User: The target is ribosome-binding factor A from the Parcubacteria group.

Target sequence: MPSELRREKIENLLREELAKILDRDIEFPGRTIVTVTRVKSSVDGHYANAYVSILGADPAGALAALKKTIYHIQKSVNKKIRIRPVPRIAFKIDAEEFNRERVEKRIAVLKRKGEL

Starting antibody Fv, with heavy (HC) and light (LC) chains each numbered sequentially: VH: DVQLQESGPSLVKPSQTLSLTCSVTGDSVTSRSWSWIRKFPGNRLEYMGYVEIDGKTYYNPSLKSRISITRDTSKNQYYLDLNSVTTEDTATYYCANFKGIYWGQGTLVTVSA VL: DIVLTQSPATLSVTPGNSVSLSCRASQSVNLLLHWYQQKSHESPRLLIKAASNRMSGIPSRFSGSGSGTDFTLSINSVETEDFGMYFCQQVYRNPSTFGGGTKLEIK

This is the structural model for those sequences.
Amino acid sequence: MPSELRREKIENLLREELAKILDRDIEFPGRTIVTVTRVKSSVDGHYANAYVSILGADPAGALAALKKTIYHIQKSVNKKIRIRPVPRIAFKIDAEEFNRERVEKRIAVLKRKGEL
Amino acid sequence: DVQLQESGPSLVKPSQTLSLTCSVTGDSVTSRSWSWIRKFPGNRLEYMGYVEIDGKTYYNPSLKSRISITRDTSKNQYYLDLNSVTTEDTATYYCANFKGIYWGQGTLVTVSA
Amino acid sequence: DIVLTQSPATLSVTPGNSVSLSCRASQSVNLLLHWYQQKSHESPRLLIKAASNRMSGIPSRFSGSGSGTDFTLSINSVETEDFGMYFCQQVYRNPSTFGGGTKLEIK
Repeated sequence: MPSELRREKIENLLREELAKILDRDIEFPGRTIVTVTRVKSSVDGHYANAYVSILGADPAGALAALKKTIYHIQKSVNKKIRIRPVPRIAFKIDAEEFNRERVEKRIAVLKRKGEL
Repeated sequence: DVQLQESGPSLVKPSQTLSLTCSVTGDSVTSRSWSWIRKFPGNRLEYMGYVEIDGKTYYNPSLKSRISITRDTSKNQYYLDLNSVTTEDTATYYCANFKGIYWGQGTLVTVSA
Repeated sequence: DIVLTQSPATLSVTPGNSVSLSCRASQSVNLLLHWYQQKSHESPRLLIKAASNRMSGIPSRFSGSGSGTDFTLSINSVETEDFGMYFCQQVYRNPSTFGGGTKLEIK
């Protein structure tokens, strides 16, 4: 299997497992919803960025919750993932998802003002 | 593995207080935010309220003066108290975590004279 | 309160066919809308969070779409285990509210 294709399969596996872990194990403050949108692993497989979309009242609180529970999250990934090395997970805000949301909000504002 | 189980009376008389217990296993009752939701005859769902990890509560304004949600850490339970019930409070009552991932099996409570 | 109107109230379908269920909100709820399934004598099961994010363990034949006031739950190639009630829930404003439900039944 080409190394690029293998990396994509690992990234999809991590995304699915992280989504399960966040849904089942992590409590986010208020009415805040966190979704893992994509995962990018390093070429050597030692690191992976898990990108998240944060919707709701307290995005800073949701990031703090992820940081507070990263040890638990990493431990759960280590138990489930059989590939070695197991990547060290870091959470990042999905900039592309953030930009799309901003555009949708601007369109909604313009529609309310009658400018669209 | 988190599991929730409702318990309490199946029959309550009008004007009395409906008191239900949700027993939590697989996690601490103070580790999550917890909700009460009910389903009326005819399949209408109503969100009654929740208690947060820090103990703060939210109650649906339609129930505000009648509802109380509390926790007992030593028993690992949380509770619903609904005062001054009428036949319109007849429903299946569910406990659930705030995120809606874990639910009890539900308990039918009938309010009748 | 934000009113969620689900349509149709009842949807009769032959297994193998695809269906779409509608949820309309009385005001924008952005993306903060969930979909649940509830079969007879069972507790609700969260299918889709935040309009389009399928929960883990939910079959890929379920998908959600929409934003603002109009939302759709799609089921491709309905299976016999899919029959039951479907509810939408907005989590944008307290009190959180549910739609009146759509009953999916065998034709």

Advisor: All structures and binding effects here are computational predictions, not experimental measurements.

User: What happens in the first round, with LC K49R/N94H?

Advisor: LC K49, a framework residue, forms a salt bridge with target D23, rests against I33 and hydrogen-bonds to the V34 backbone. LC N94 only grazes target R31. The pair is predicted to be strongly deleterious, leaving no reliable binding pose. Arginine keeps the charge but may not fit the lysine's niche, although the histidine could also be responsible.

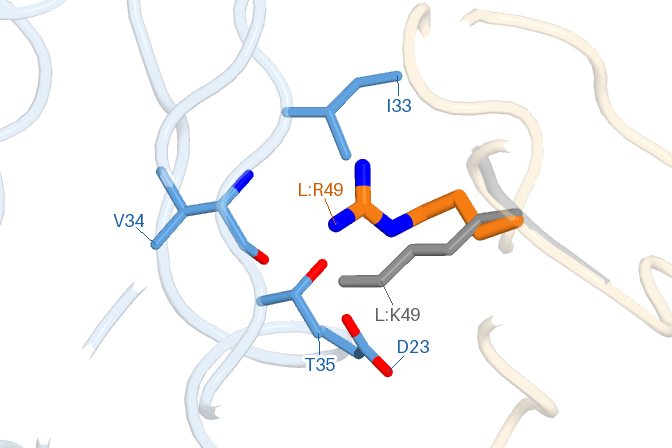
LC K49R, laid onto the earlier pose by target D23, I33 and V34, with the old side chain gray, the new one orange and target residues blue. Dashes in these pictures mark polar contacts in a single prediction; the discussion ignores those that don't recur across predictions.

User: What about LC L32F?

Advisor: LC L32, in CDR-L1, lies against target I33 and L55. This replacement brings a predicted gain and becomes the best design so far. Phenylalanine keeps those contacts and also reaches G56, so its broader ring probably covers this hydrophobic patch more fully.

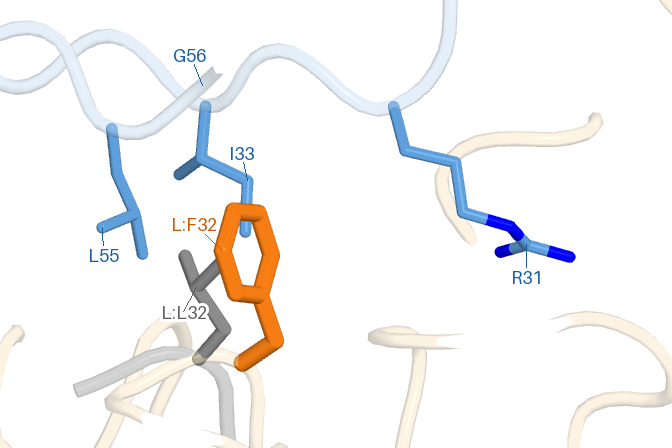
LC L32F with target R31, I33, L55 and G56.

User: With that carried forward, how does LC N94D fare?

Advisor: In this design, LC N94 hydrogen-bonds to target R31. The change is predicted to be neutral and is not kept. Aspartate turns the hydrogen bond into a salt bridge, but the cost of stripping water from a charged group may cancel the benefit.

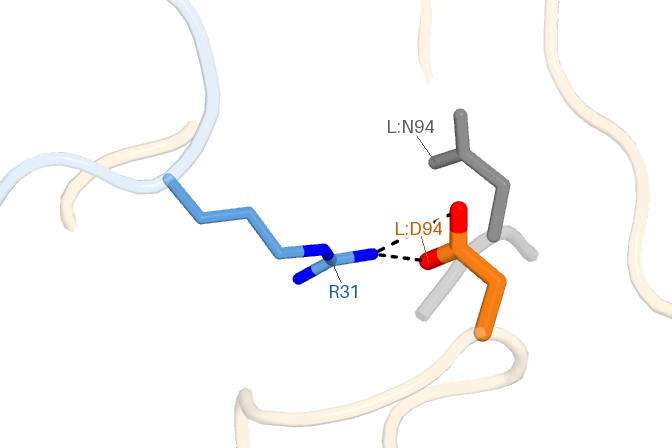
LC N94D beside target R31.

User: And HC K99I/LC S96G?

Advisor: HC K99, in CDR-H3, hydrogen-bonds to the backbone of target L22, D23 and I26, while LC S96 just brushes R31. A large loss is predicted, and the complex cannot be placed with confidence. Lysine's amine suits the carbonyl oxygens exposed where a helix ends, and isoleucine offers them nothing. That is a plausible cause, though the glycine's effect is not separated out.

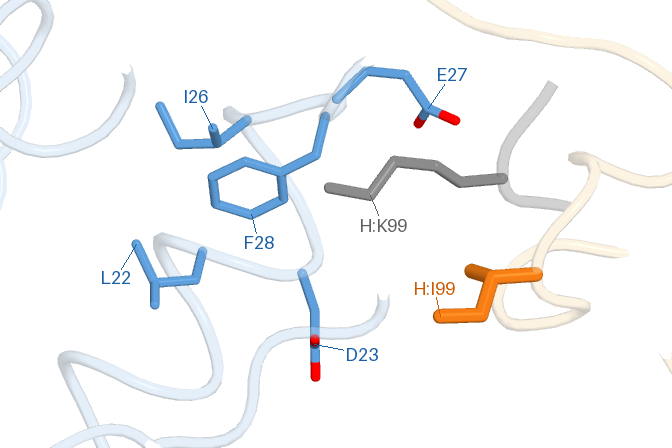
HC K99I with target L22, D23, I26, E27 and F28.

User: What does HC K99Y do on its own?

Advisor: It removes the same lysine from the backbone of target L22, D23 and I26. The replacement is predicted to be strongly deleterious, with no dependable pose. Here the loss belongs to this position alone. Tyrosine can donate a hydrogen bond, but its bulky, uncharged ring seems a poor substitute for an amine on a flexible arm.

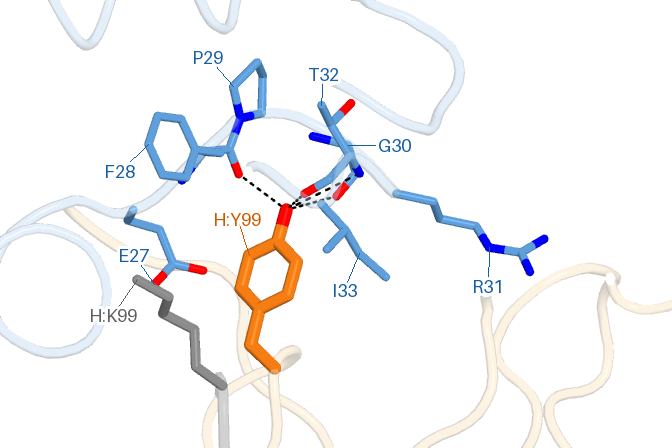
HC K99Y near target residues E27 through I33.

User: How about HC R32Y/LC F32N?

Advisor: HC R32, in CDR-H1, hydrogen-bonds to the target R24 backbone and leans on E27. LC F32 covers target I33, L55 and G56. The prediction is a large loss, without a trustworthy bound arrangement. The pair removes a positive charge beside an acidic stretch and puts a small polar group against a hydrophobic patch, and either could hurt.

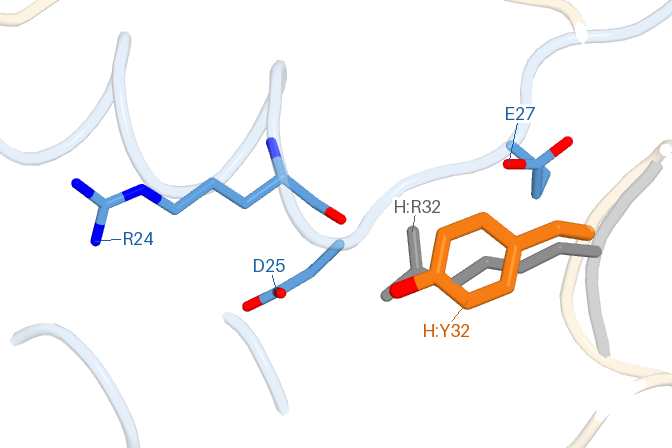
HC R32Y, laid onto the earlier pose near target R24, D25 and E27.

User: What is the result of HC R32S/LC V91P?

Advisor: HC R32 contacts the target R24 backbone and E27, and LC V91, in CDR-L3, sits against target R31. Together the replacements are predicted to be highly deleterious, and no convincing pose emerges. Serine is probably too short to stand in for arginine, while proline may distort CDR-L3.

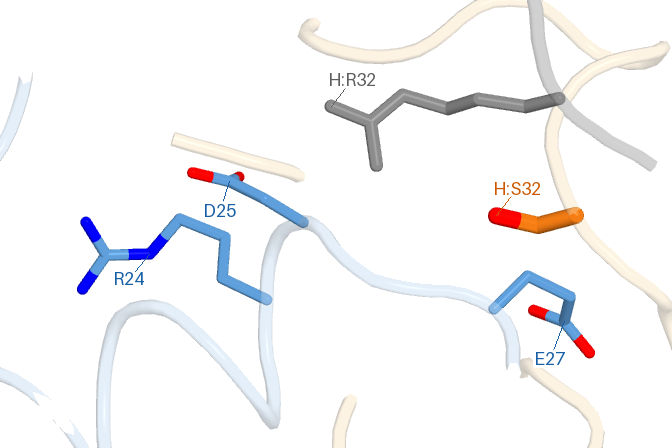
HC R32S with target R24, D25 and E27.

User: And HC R32G/K99R?

Advisor: Both original residues hydrogen-bond to the target backbone, HC R32 at R24 and HC K99 at L22, D23 and I26. A large predicted loss follows, with the binding mode left uncertain. Glycine removes a side chain entirely, and arginine preserves lysine's charge but changes its shape. Their shares of the loss cannot be told apart.

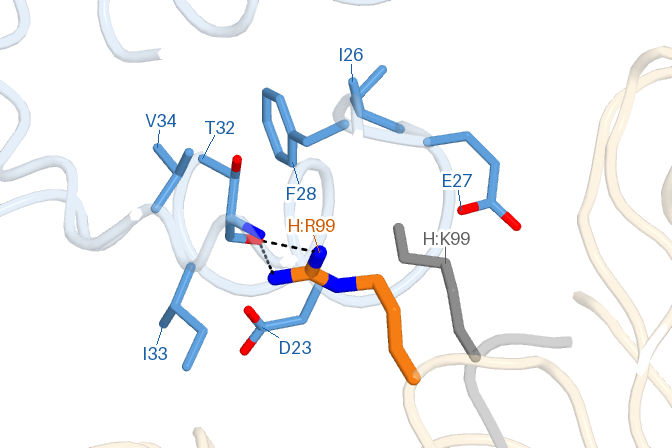
HC K99R among target D23, I26, E27, F28 and I33.

User: What comes of HC I53R/LC N53V?

Advisor: HC I53 touches target E27, and LC N53 lies against target T35 and hydrogen-bonds to it. The combination is predicted to be beneficial and becomes the best design so far. Arginine stays against E27, while valine keeps contact with T35 without the hydrogen bond. A positive charge may suit the glutamate, and valine may fit the threonine's methyl group, but neither replacement can take the credit alone.

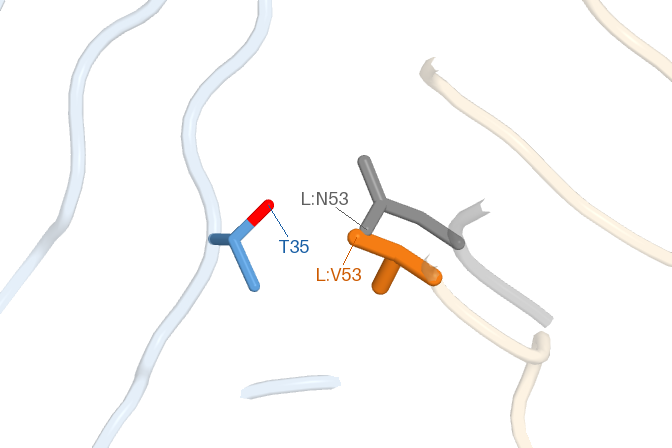
LC N53V beside target T35.

User: Building on that design, what about LC F32W/S56R?

Advisor: LC F32 now rests on target I33 and L55, and LC S56 contacts target K20. This round gives a large predicted loss and no reliable pose. Tryptophan may be too big for the patch, or the new arginine may be repelled by K20.

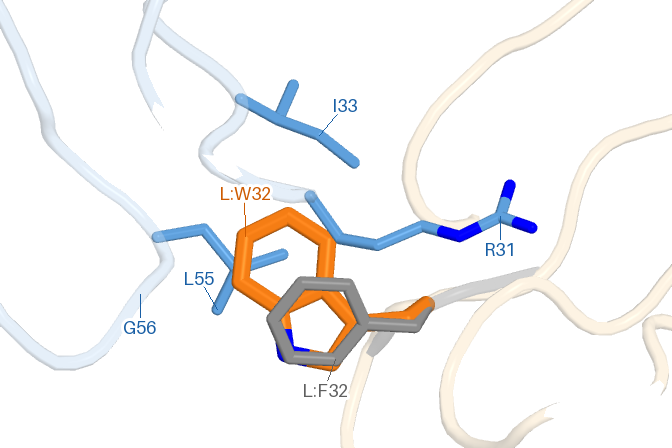
LC F32W, laid onto the earlier pose by target R31, I33, L55 and G56.

User: How does HC K99Y/Y102F do?

Advisor: HC K99 makes its backbone hydrogen bonds to target L22, D23 and I26 and also lies along D23. HC Y102 rests against target R24. The pair is predicted to be deleterious. HC Y99 bonds instead to the backbone of target F28, G30 and T32, HC F102 stays on R24, and HC D1 gains a salt bridge with R24. These contacts apparently do not make up for the lysine's, which agrees with the result for HC K99Y alone.

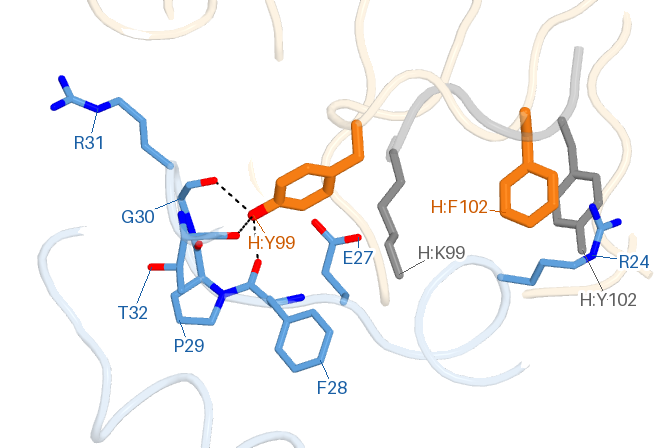
HC K99Y/Y102F with target R24, F28, G30 and T32.

User: What about HC Y50I/Y102D?

Advisor: HC Y50 has no lasting contact with the target, while HC Y102 lies against target R24. The predicted loss is large. HC I50 also stays clear of the target, and HC D102 forms a salt bridge with R24. HC S33 and R53 gain hydrogen bonds to target E27, but HC R32 loses its contact with E27 and LC K49 its contact with target I33. The new bonds hardly explain a loss. Removing the aromatic rings may disturb the support beneath the binding loops.

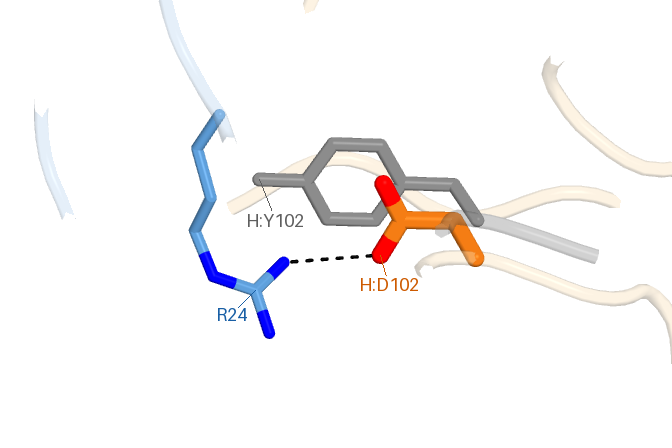
HC Y102D beside target R24.

User: And LC F32Y/V91E?

Advisor: LC F32 sits on target I33 and L55, and LC V91 only skims R31 and I33. The outcome is predicted to be neutral, so the pair is not kept. Tyrosine retains the ring's contacts, reaches target R31 and hydrogen-bonds to the L55 and G56 backbone. Glutamate forms a salt bridge with R31. Meanwhile HC S33 gains a hydrogen bond and HC R53 a salt bridge to target E27, as HC R32 slips off it. The added polar contacts may only repay the cost of displacing water.

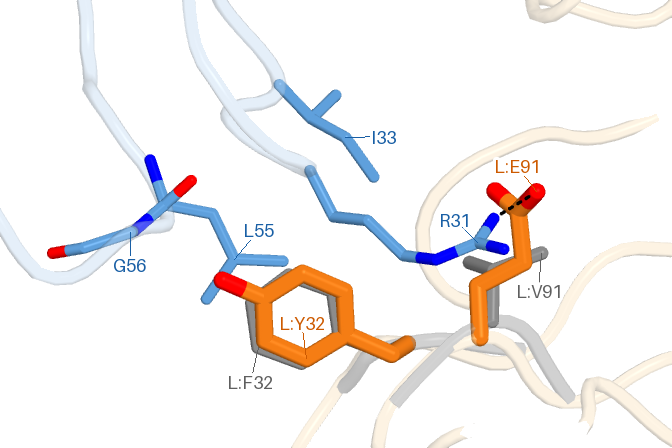
LC F32Y/V91E with target R31, I33, L55 and G56.

User: What does HC F98V change?

Advisor: In the best design so far, HC F98 makes only a glancing contact with target G30. The replacement is predicted to be neutral and is not adopted. Valine makes no persistent target contact, which suggests that the ring contributes little to the interface here.

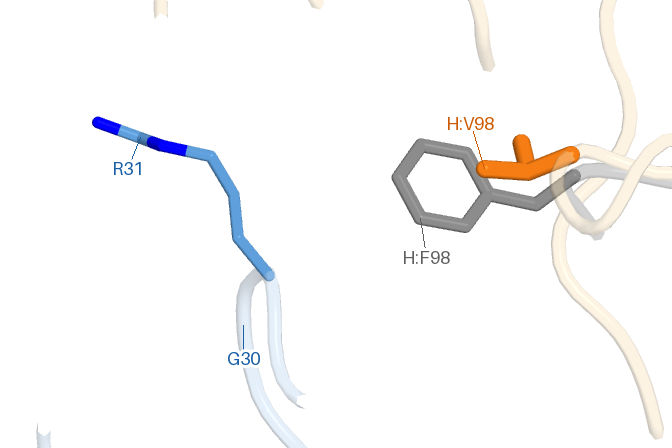
HC F98V near target G30 and R31.

User: What happens with HC R32E/LC V91D?

Advisor: HC R32 bonds to the target R24 backbone, lies against E27 and, in this design, forms a salt bridge with D25. LC V91 lightly touches target R31 and I33. The pair is predicted to be strongly deleterious, and no credible pose remains. Reversing the charge beside D25 and E27 probably causes repulsion, though the aspartate may contribute too.

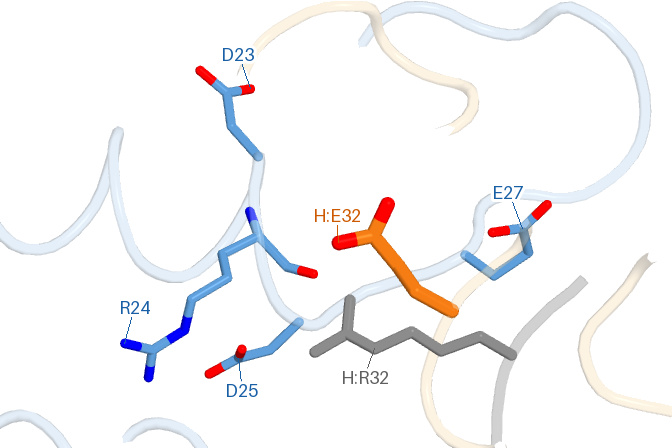
HC R32E with target D23, R24, D25 and E27.

User: How about HC R53F?

Advisor: HC R53 lies against target E27. Replacing it leads to a predicted loss. Phenylalanine still touches E27, but HC K99 no longer rests against target D23. This single replacement shows that arginine is favored over phenylalanine here, plausibly because its charge complements the glutamate.

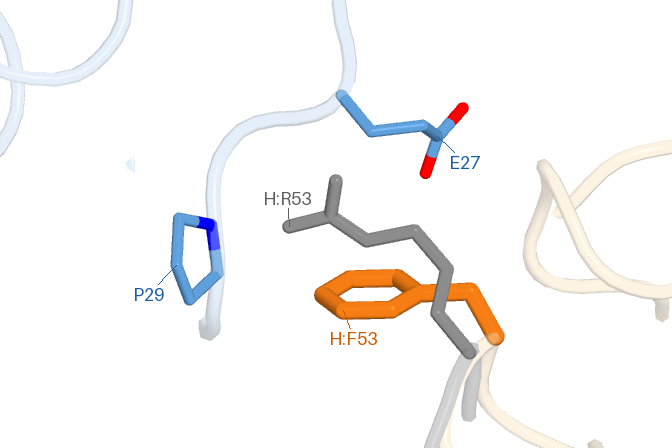
HC R53F beside target E27 and P29.

User: And LC F32L/S96D?

Advisor: LC F32 contacts target I33 and L55, while LC S96 has no consistent target contact. A gain is predicted, making this the best design so far. The restored leucine touches only I33, LC D96 forms a salt bridge with target R31, and the LC V91 backbone gains a hydrogen bond to R31. Since phenylalanine was earlier favored over leucine, a better hold on R31 is the likelier explanation, although the aspartate is not tested alone.

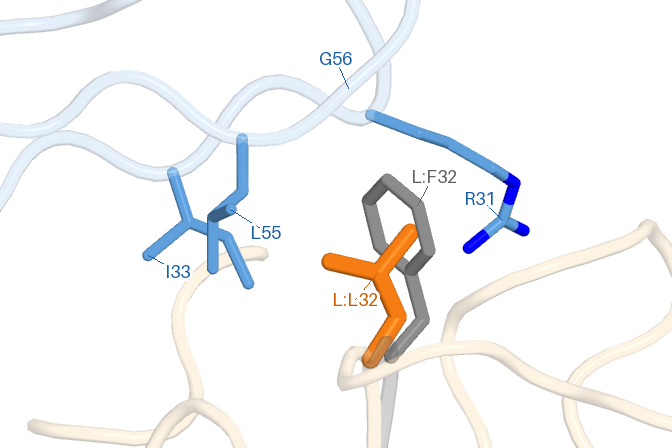
LC F32L with target R31, I33, L55 and G56.

User: How does HC R32G/K99R fare on this design?

Advisor: HC R32 contacts the target R24 backbone and E27, and HC K99 bonds to the backbone of L22, D23 and I26. Once again the pair is predicted to be strongly deleterious. This time a pose is retained, with HC R99 making the same backbone bonds and HC G32 hardly reaching E27. HC S33 trades its backbone hydrogen bond to E27 for a side-chain one, while HC F98 and LC H34 gain contacts with target G30 and I33, respectively. Losing HC R32 may be the main cost, but a poorer fit of arginine at HC 99 is also possible.

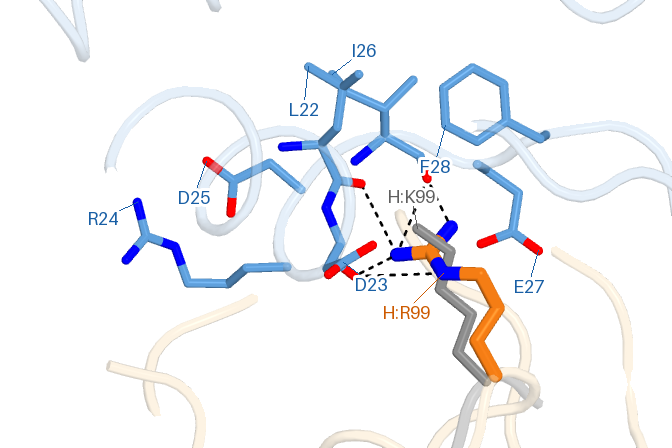
HC K99R with target residues L22 through F28.

User: Which design is best overall, and what does this target want?

Advisor: The best carries HC I53R and LC N53V/S96D, with LC 32 back to its original leucine. It shows a large predicted gain over the start, and its modelled interface is confident.

Final sequence: VH: DVQLQESGPSLVKPSQTLSLTCSVTGDSVTSRSWSWIRKFPGNRLEYMGYVERDGKTYYNPSLKSRISITRDTSKNQYYLDLNSVTTEDTATYYCANFKGIYWGQGTLVTVSA VL: DIVLTQSPATLSVTPGNSVSLSCRASQSVNLLLHWYQQKSHESPRLLIKAASVRMSGIPSRFSGSGSGTDFTLSINSVETEDFGMYFCQQVYRNPDTFGGGTKLEIK

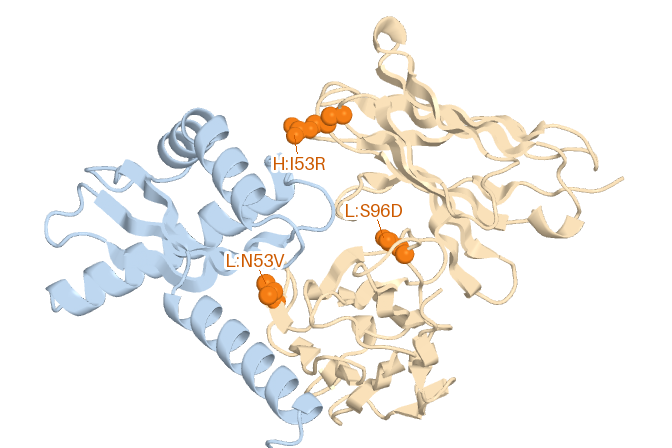
The final complex, with the target pale blue, the binder pale orange and side chains that differ from the start as orange spheres.

The predictions favor positive side chains around the target's acidic stretch from D23 to E27. Lysine at HC 99 bonds to the backbone of target L22, D23 and I26, arginine at HC 32 reaches the R24 backbone and E27, and arginine at HC 53 also meets E27. Lysine at LC 49 links target D23 to the strand at I33 and V34.

Along the target's strands, they favor hydrophobic contact: leucine or phenylalanine at LC 32 against I33, leucine at LC 31 against L55, and valine at LC 53 against T35, though that valine is only tested in a pair. Target R31 appears best served by aspartate at LC 96, supported by LC N94 and the LC V91 backbone. HC 98 tolerates a smaller residue.

The predictions argue against replacing HC K99 or HC R32, and against phenylalanine at HC 53. Tryptophan or asparagine at LC 32 and arginine at LC 49 or LC 56 also call for caution, though their losses all come in pairs. Finally, a salt bridge is not enough in itself, since designs that add one from LC 94, LC 91 or HC 102 show no predicted gain.